Designing a minibinder against a NifX family protein

The target is a predicted Fe-Mo cluster-binding protein of the NifX family from Desulfuromusa, or possibly one domain of it.

Target sequence: MLIAIASKSGELVDQHFGQAEMFRIYDYKKDNPQQISAVSVNKFSDETPGHSFSEQRFSQVVAALQGCRAVAVSQIGEIPEQQLILSGIQPVKTQATIVEALKLAHDSVCTGKCQGGSVPGGCPHQ

Starting binder sequence: LSEEEEEELINFMFDNLEEALDDFLEILEEQGERRGQSRSQRRMARNYFRRRLRRLRELRDQGEYEEFRDKARNLIAFMAALLAQ

Computed backbone of the complex, before any changes:
């Protein structure tokens, strides 16, 4: 499962979706997540305060995240959050470590698949 | 262009976009059903696009034609991006 992380530090999820200059792409495997790439994005496509989210920046970001099932960011606005969901990318808001964020993102993607499971609070993935 | 001519062009653009959106929402509904999306997920998608169209109607009614064109272009681009998946 590919998961994108908005991190400048390489340690924490520390970038707002609208301000992120790069995303780190992880191949999440149980107990062995590996960063496989990093992609840069232009943060200046339309960042005027009080204005609507720029579709040009959003299209650039979604193209950079192609194949990702989730993206972890420190903050995100309502419109881009809904646009990510509509594009098939599960957004996750967290300021945790990358390791913790990857687990949160994986569990968030699995929530719909776990509704038929009998294990309380658990996904069938182990 | 006269104010009346610009208003007519904006109304034409809005009517075409409203019709295209109806067709697009039918496609999304069919895709969501095939993919097993919940009724809540499909309703969120429909509500999202209808809110965007409502905002365009407000901008037209307020005479905010430059902002109307910008947001209409962005909406069309996002619809096209979703169809290209």
């Amino acid at each position: 499962m590919l998961i994108a992380i908005a991190s400048k530090s390489g340690e924490l999820v520390d970038q707002h979706f609208g301000q992120a200059e790069m995303f780190r792409i992880y191949d999440y495997k149980k107990d062995n997540p590996q960063q496989i790439s990093a992609v840069s994005v232009n943060k200046f496509s339309d960042e005027t305060p009080g204005h609507s989210f720029s579709e040009q920046r959003f299209s650039q970001v979604v193209a950079a995240l192609q194949g990702c099932r989730a993206v972890a960011v420190s903050q995100i606005g309502e419109i881009p959050e809904q646009q990510l969901i509509l594009s098939g990318i599960q957004p996750v808001k967290t300021q945790a470590t990358i390791v913790e964020a990857l687990k949160l993102a994986h569990d968030s993607v699995c929530t719909g698949k776990c509704q038929g499971g009998s294990v309380p609070g658990g996904c069938p993935h182990q | 262009l006269s104010e009346e001519e610009e208003e007519e062009l904006i109304n034409f653009m809005f009517d075409n976009l409203e019709e295209a959106l109806d067709d697009f929402l039918e496609i999304l509904e069919e895709q969501g059903e095939r993919r097993g999306q919940s009724r809540s997920q499909r309703r969120m998608a429909r509500n999202y696009f209808r809110r965007r169209l409502r905002r365009l109607r407000e901008l037209r009614d307020q005479g905010e034609y430059e902002e109307f064109r910008d947001k209409a272009r962005n909406l069309i681009a996002f619809m096209a991006a979703l169809l290209a998946q």

All structures and outcomes here are computed predictions, plausible but not verified by measurement.

Round 1. Q37R+M44L is predicted to be favorable for binding. On the binder's second helix, M44 lies against target I85 and L86; leucine keeps both and also reaches target Q82. Its branched side chain may fit this largely nonpolar patch better. Loop position 37 makes no lasting contact with either side chain, although its contribution cannot be separated out. Both replacements carry forward into the reference, meaning the best design so far.

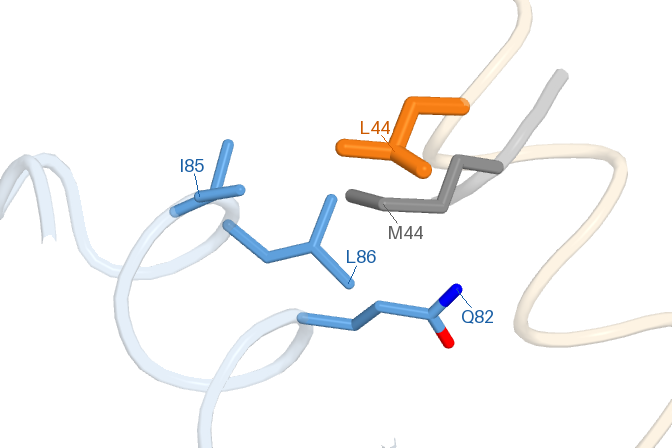
M44L beside target Q82, I85 and L86, with the old side chain in gray, the new one in orange and target residues in blue. In every panel, a dashed line is a polar contact in that particular model; the description keeps to bonds found in a majority of the models.

Round 2. After Q41Y, the binder is predicted to hold on to the target far more tightly than the reference does. Q41, on helix 2, has no regular partner, whereas tyrosine rests against target L86 and hydrogen bonds to its backbone. The gain probably comes from having both a ring to cover the leucine and a hydroxyl to meet the main chain. Y41 joins the reference.

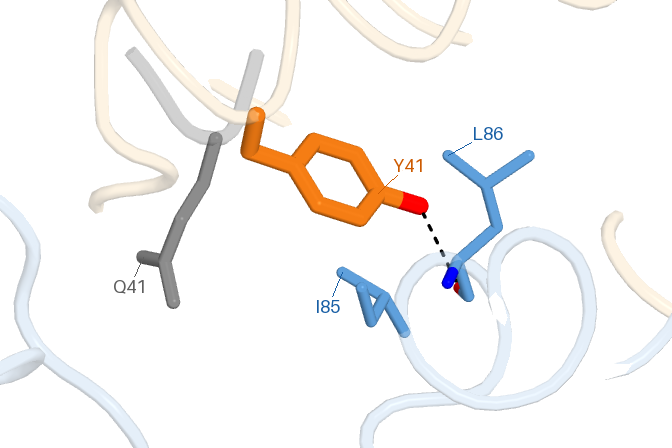
Q41Y with target I85 and L86.

Round 3. Status of R35N+F49W: predicted affinity greatly diminished versus the reference. Binder F49, on helix 2, only grazes target L86, and R35, on helix 1, has no stable contact. The variant cannot be placed reliably on the target. A larger ring might disturb the binder's packing next to the interface, or asparagine might weaken helix 1. Neither replacement is kept.

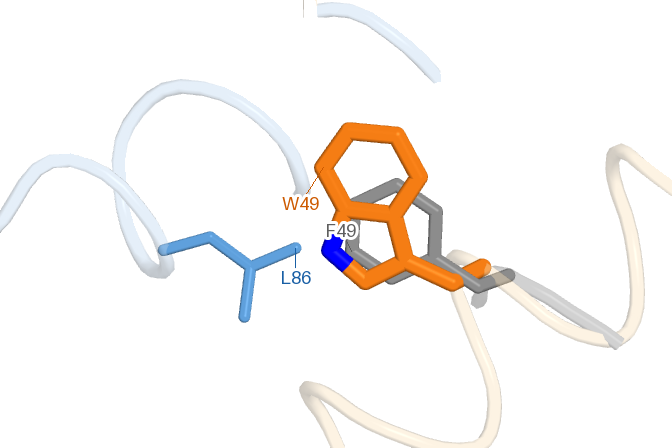
F49W near target L86, with the variant overlaid on the reference pose.

Round 4. L9R+Q62A+K71E is modelled as strongly unfavorable for binding. None of the original residues engages the target steadily, and of the new ones only E71 brushes it, at S52. Meanwhile, binder R52 leaves target I79 and hydrogen bonds to target Q83. These small changes hardly explain such a loss; a charge in place of L9 could be unsettling the binder's fold. The reference stands.

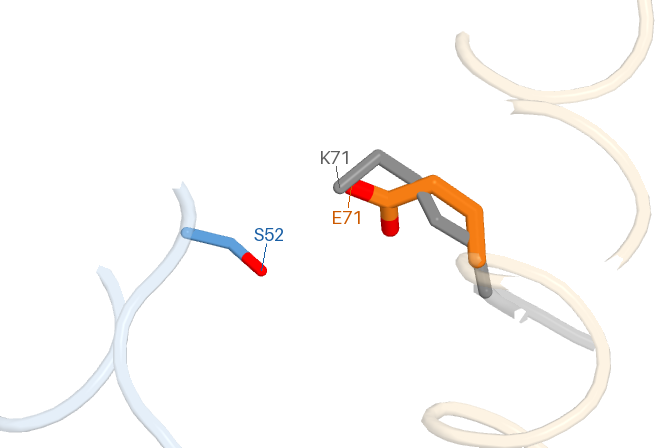
K71E with target S52.

Round 5. After A45G+F78I, the binder is expected to hold on much more loosely than the reference does. Binder F78, on helix 3, sits against target Q83 and L86, while A45 just reaches that same leucine. No dependable bound arrangement emerges for the variant. Isoleucine lacks the ring's broad face and glycine tends to destabilize helices, so either could be responsible. Both are dropped.

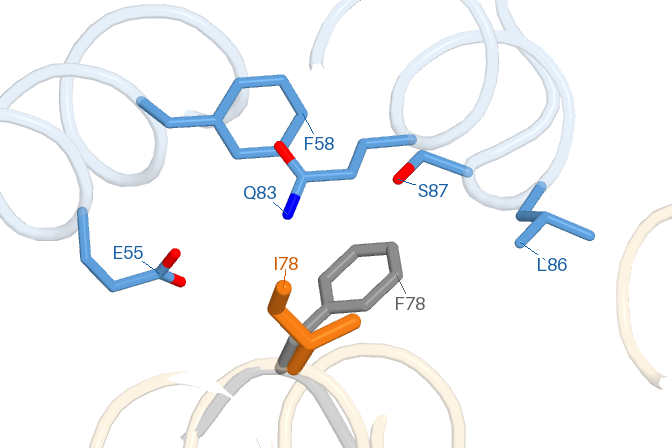
F78I among target E55, F58, Q83, L86 and S87, with the variant overlaid on the reference pose.

Round 6. Status of D70Q: predicted affinity retained from the reference. Neither aspartate nor glutamine at this helix 3 position keeps up a contact with the target, which suggests that the negative charge matters little here. The replacement is not carried forward.

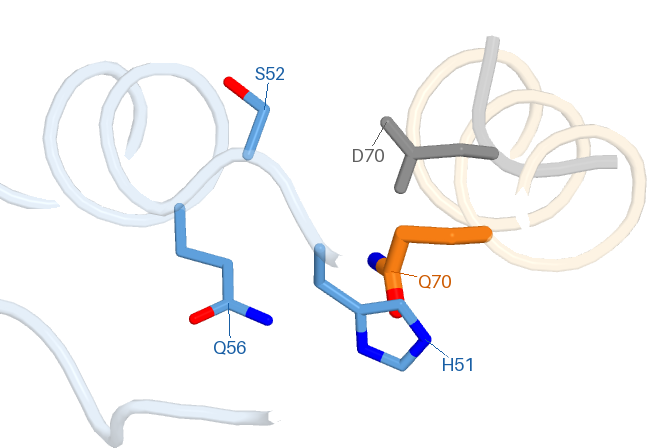
D70Q with target H51, S52 and Q56.

Round 7. F78Q is computed to be highly unfavorable for binding. The phenyl ring that covers target Q83 and L86 gives way to a flexible polar amide, and the binder's placement becomes uncertain. As a lone replacement, this shows that position 78 matters in its own right, probably because it buries nonpolar surface next to target L86. F78 stays.

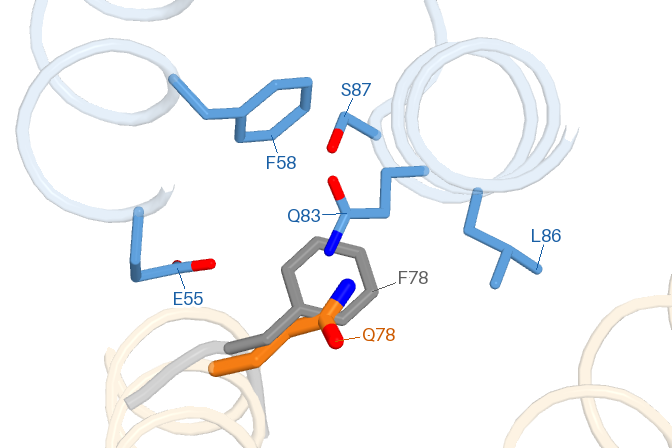
F78Q superimposed on the reference pose, with target E55, F58, Q83, L86 and S87.

Round 8. After Y48F+E58R+N74G, the modelled binder holds on about as tightly as the reference does. Removing the hydroxyl from Y48, on helix 2, costs a hydrogen bond to target Q83, but the ring still meets target Q82, Q83 and L86 and adds I79. Binder G74 keeps only a trace of asparagine's contact with target E55, and binder position 58 remains unengaged. Gains and losses may cancel, or all may be minor. None of the three is adopted.

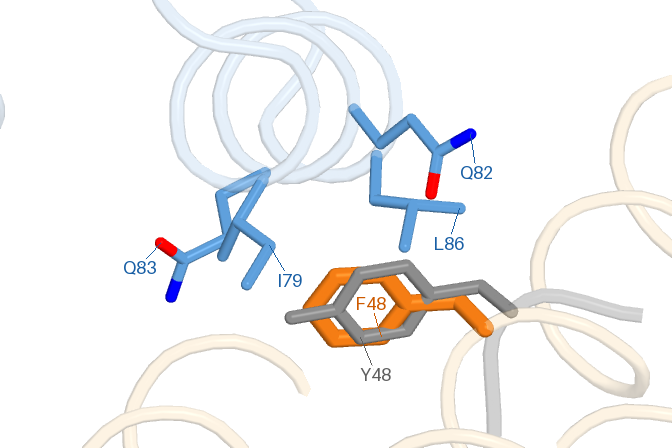
Y48F with target I79, Q82, Q83 and L86.

Round 9. Status of S38N+Y41L+R51M: computed affinity sharply diminished versus the reference. Leucine cannot make Y41's hydrogen bond to the backbone of target L86 and only skims target I85, L86 and G116. The binder shifts, with N38 meeting target G116, M51 settling on target I79, and R52 trading that isoleucine for a salt bridge to target E55. Given round 2, losing the tyrosine is a likely cause, though it is not isolated. The reference is unchanged.

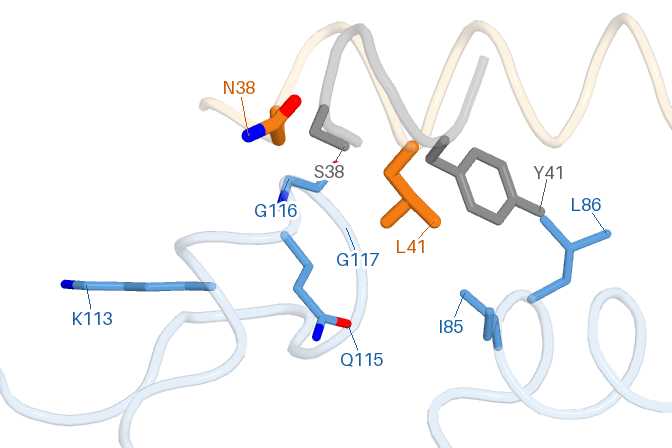
Y41L and S38N with target I85, L86, K113, Q115, G116 and G117.

Round 10. I27E+N74G is predicted to be neutral for binding. Binder position 27, on helix 1, has no persistent contact before or after. Glycine again gives up most of N74's contact with target E55, and a second level result suggests that this contact contributes little. Neither replacement is taken up.

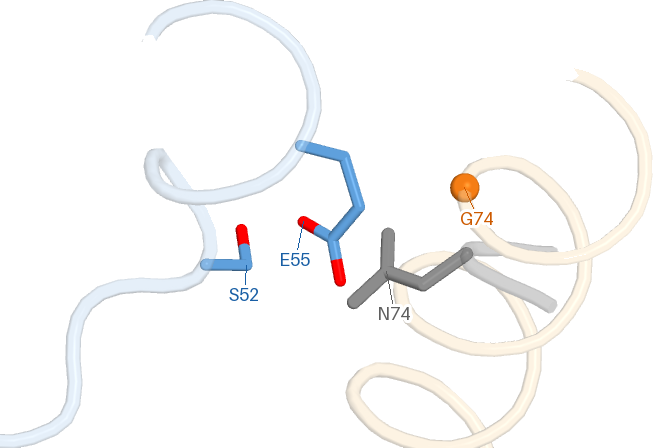
N74G with target S52 and E55.

Round 11. After E33A+L44K, the binder's predicted hold on the target is far looser than that of the reference. Binder L44 nestles against target Q82, I85 and L86, whereas lysine makes only glancing contact with L86. Binder position 33 has no steady partner either way. A charged group probably suits the two aliphatic target side chains poorly, although an effect of E33A cannot be excluded. Both are discarded.

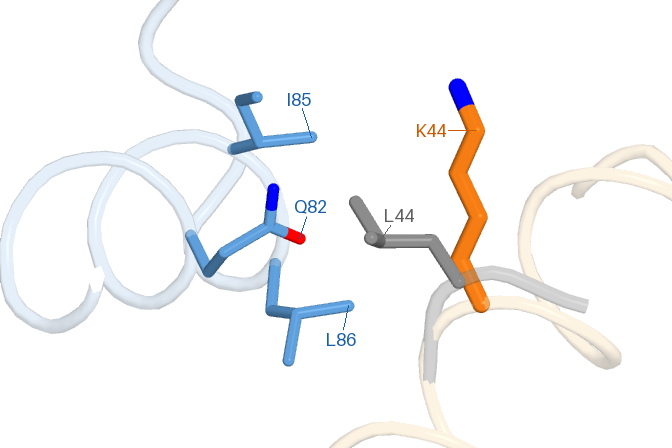
L44K with target Q82, I85 and L86.

Round 12. Status of G36P+L44F+L82Y: modelled affinity much diminished versus the reference. The binder sits on the target differently. F44 keeps target I85 but exchanges Q82 and L86 for Q90, P91, G112 and C114, with a hydrogen bond between its backbone and that of target G112. Binder position 82 still meets target L86, and loop position 36 stays unengaged. Extra bulk or a stiffer loop could be disfavoring the earlier fit, and the new contacts apparently do not compensate. Nothing is kept.

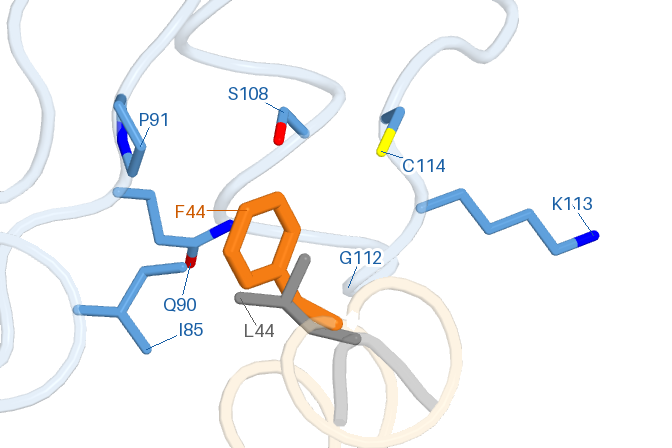
L44F with target I85, Q90, P91, G112 and C114, the reference binder being overlaid on the variant's pose.

Round 13. F49H+N74T is expected to be very unfavorable for binding. In the reference, F49 lightly touches target L86 and N74 lies against target E55; the variant has no trustworthy placement to compare. Both variants that alter F49 fare badly, hinting that it supports the binder's structure, but threonine's low helix propensity could also matter. The reference remains as it is.

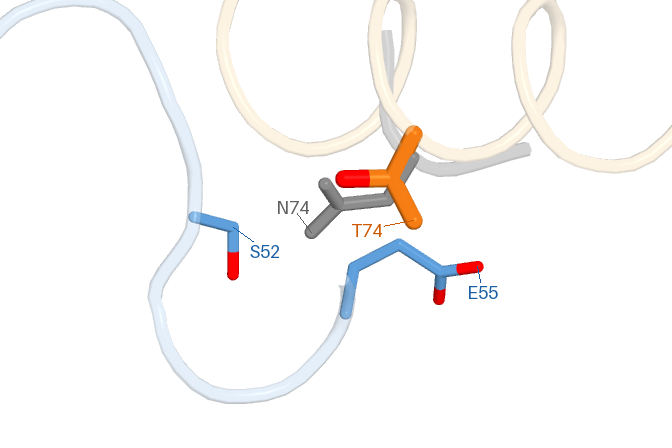
N74T near target S52 and E55, with the variant superimposed on the reference pose.

Round 14. After Y48F+D70S+A81L, the binder is predicted to hold on more tightly than the reference does. On helix 3, L81 reaches target F58 and S59, where alanine has no steady contact. F48 again gains target I79 and loses the hydrogen bond to target Q83. Binder S70 grazes target S52, and binder Q85 stops packing against target S87. Since Y48F appears in a neutral combination in round 8, the leucine's added nonpolar contact is a plausible explanation, but no variant isolates it. All three enter the reference.

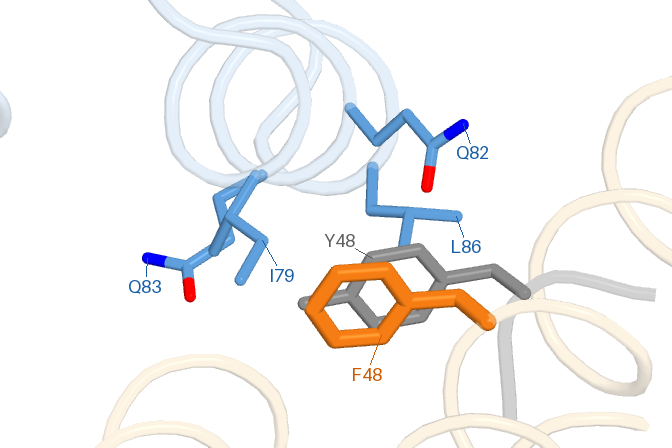
Y48F beside target I79, Q82, Q83 and L86.

Round 15. Status of F48T+F78Y: expected affinity greatly diminished versus the reference. Binder F48 spans target I79, Q82, Q83 and L86, and binder F78 spans target E55, F58, Q83 and L86. With both changed, no convincing complex is predicted. Threonine offers much less nonpolar surface, and tyrosine may push a hydroxyl into a spot with no room or partner for it. Both phenylalanines stay.

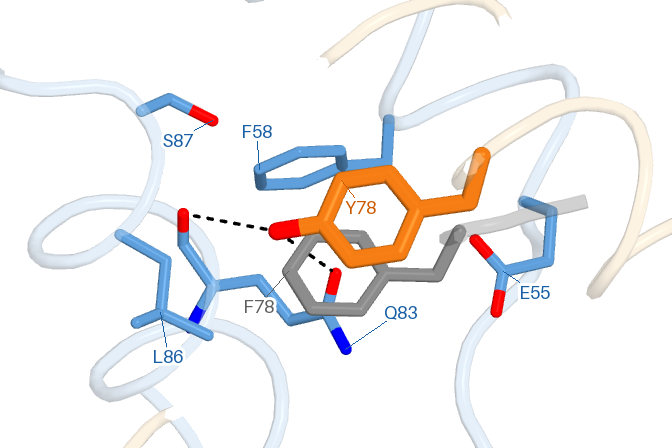
F78Y with target E55, F58, Q83, L86 and S87.

Round 16. F78Y+L81R is predicted to be strongly unfavorable for binding. Binder F78 and L81 both lean on target F58, and the variant's position on the target is unresolved. A hydroxyl and a charged guanidinium group would be costly to bury on this patch. F78Y is shared with round 15, which makes it suspect, but it is not tested alone. The pair is rejected.

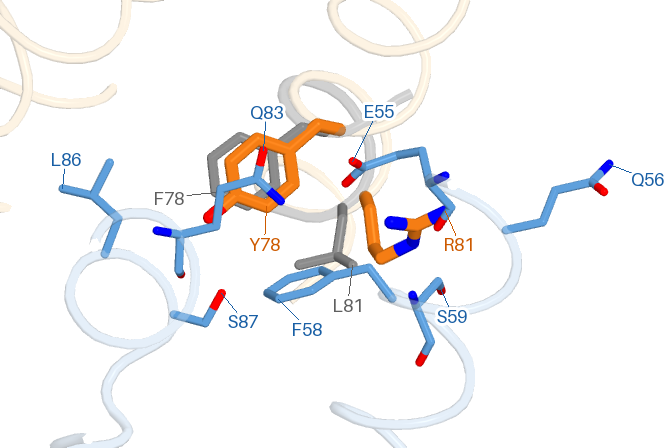
F78Y and L81R overlaid on the reference pose, with target residues including E55, F58, S59, Q83 and L86.

Round 17. After A45W, the binder is computed to hold on far more loosely than the reference does. Binder A45 makes only faint contact with target L86, which might look like room to grow, yet tryptophan leaves no reliable binding mode. Position 45 lies between Y41 and F48 on the same helix face, so a large ring probably crowds them or the target. Alanine is retained.

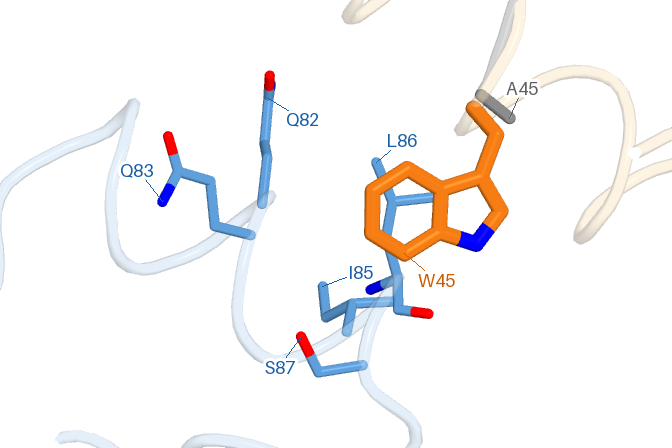
A45W with target Q82, Q83, I85, L86 and S87, the variant being superimposed on the reference pose.

Round 18. Status of F48V: predicted affinity heavily diminished versus the reference. Valine still meets target Q82, Q83 and L86 but misses I79, and the binder shifts. Binder R52 also loses target I79, and A77 loses target E55. Closer contact between A45 and target L86, along with hydrogen bonds from R51 and R52 to target Q82 and Q83 respectively, does not make up the difference. The ring's reach seems necessary to seat helix 2, and F48 is kept.

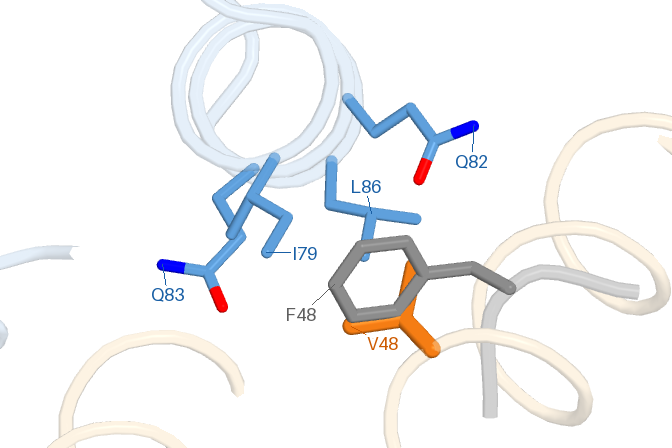
F48V with target I79, Q82, Q83 and L86.

The best design overall is the one from round 14, carrying Q37R+Q41Y+M44L+Y48F+D70S+A81L. It is predicted to bind far better than the starting design, with a confidently modelled interface.

Final binder sequence: LSEEEEEELINFMFDNLEEALDDFLEILEEQGERRGRSRSYRRLARNFFRRRLRRLRELRDQGEYEEFRSKARNLIAFMALLLAQ

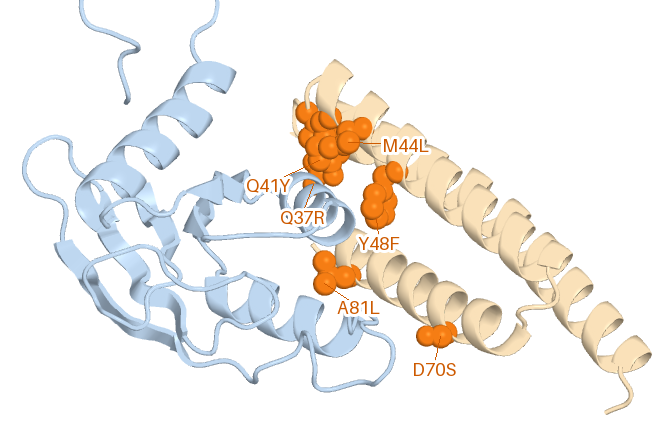
The whole final complex, with the target in pale blue, the binder in pale orange and the side chains that differ from the start as orange spheres.

The predictions favor a binder that surrounds target L86 with well-fitted, mostly nonpolar side chains from helices 2 and 3. On helix 2, that means tyrosine at 41 for packing and a hydrogen bond to the target backbone, leucine at 44 against target Q82, I85 and L86, and an aromatic ring at 48, whose hydroxyl appears dispensable. On helix 3, they favor phenylalanine at 78 between target F58 and L86 and, less certainly, leucine at 81 over target F58 and S59. Binder L82 adds further cover on target L86.

Around this core, binder R51 forms a salt bridge with target E78, R52 rests on target I79, N74 and A77 meet target E55, and Q85 hydrogen bonds to the backbone of target S87. The individual worth of these contacts is largely untested, though binder position 74 appears to tolerate glycine.

The clearest things to avoid in the binder are glutamine at 78, a short side chain such as valine at 48, and tryptophan's bulk at 45. Combined replacements also caution against lysine or phenylalanine at 44, isoleucine or tyrosine at 78, arginine at 81, and changes to L9 or F49, which may support the fold. Every variant that gains contacts by moving the binder is predicted to bind much more weakly, so the favored route is to add contacts while preserving the fit around target L86.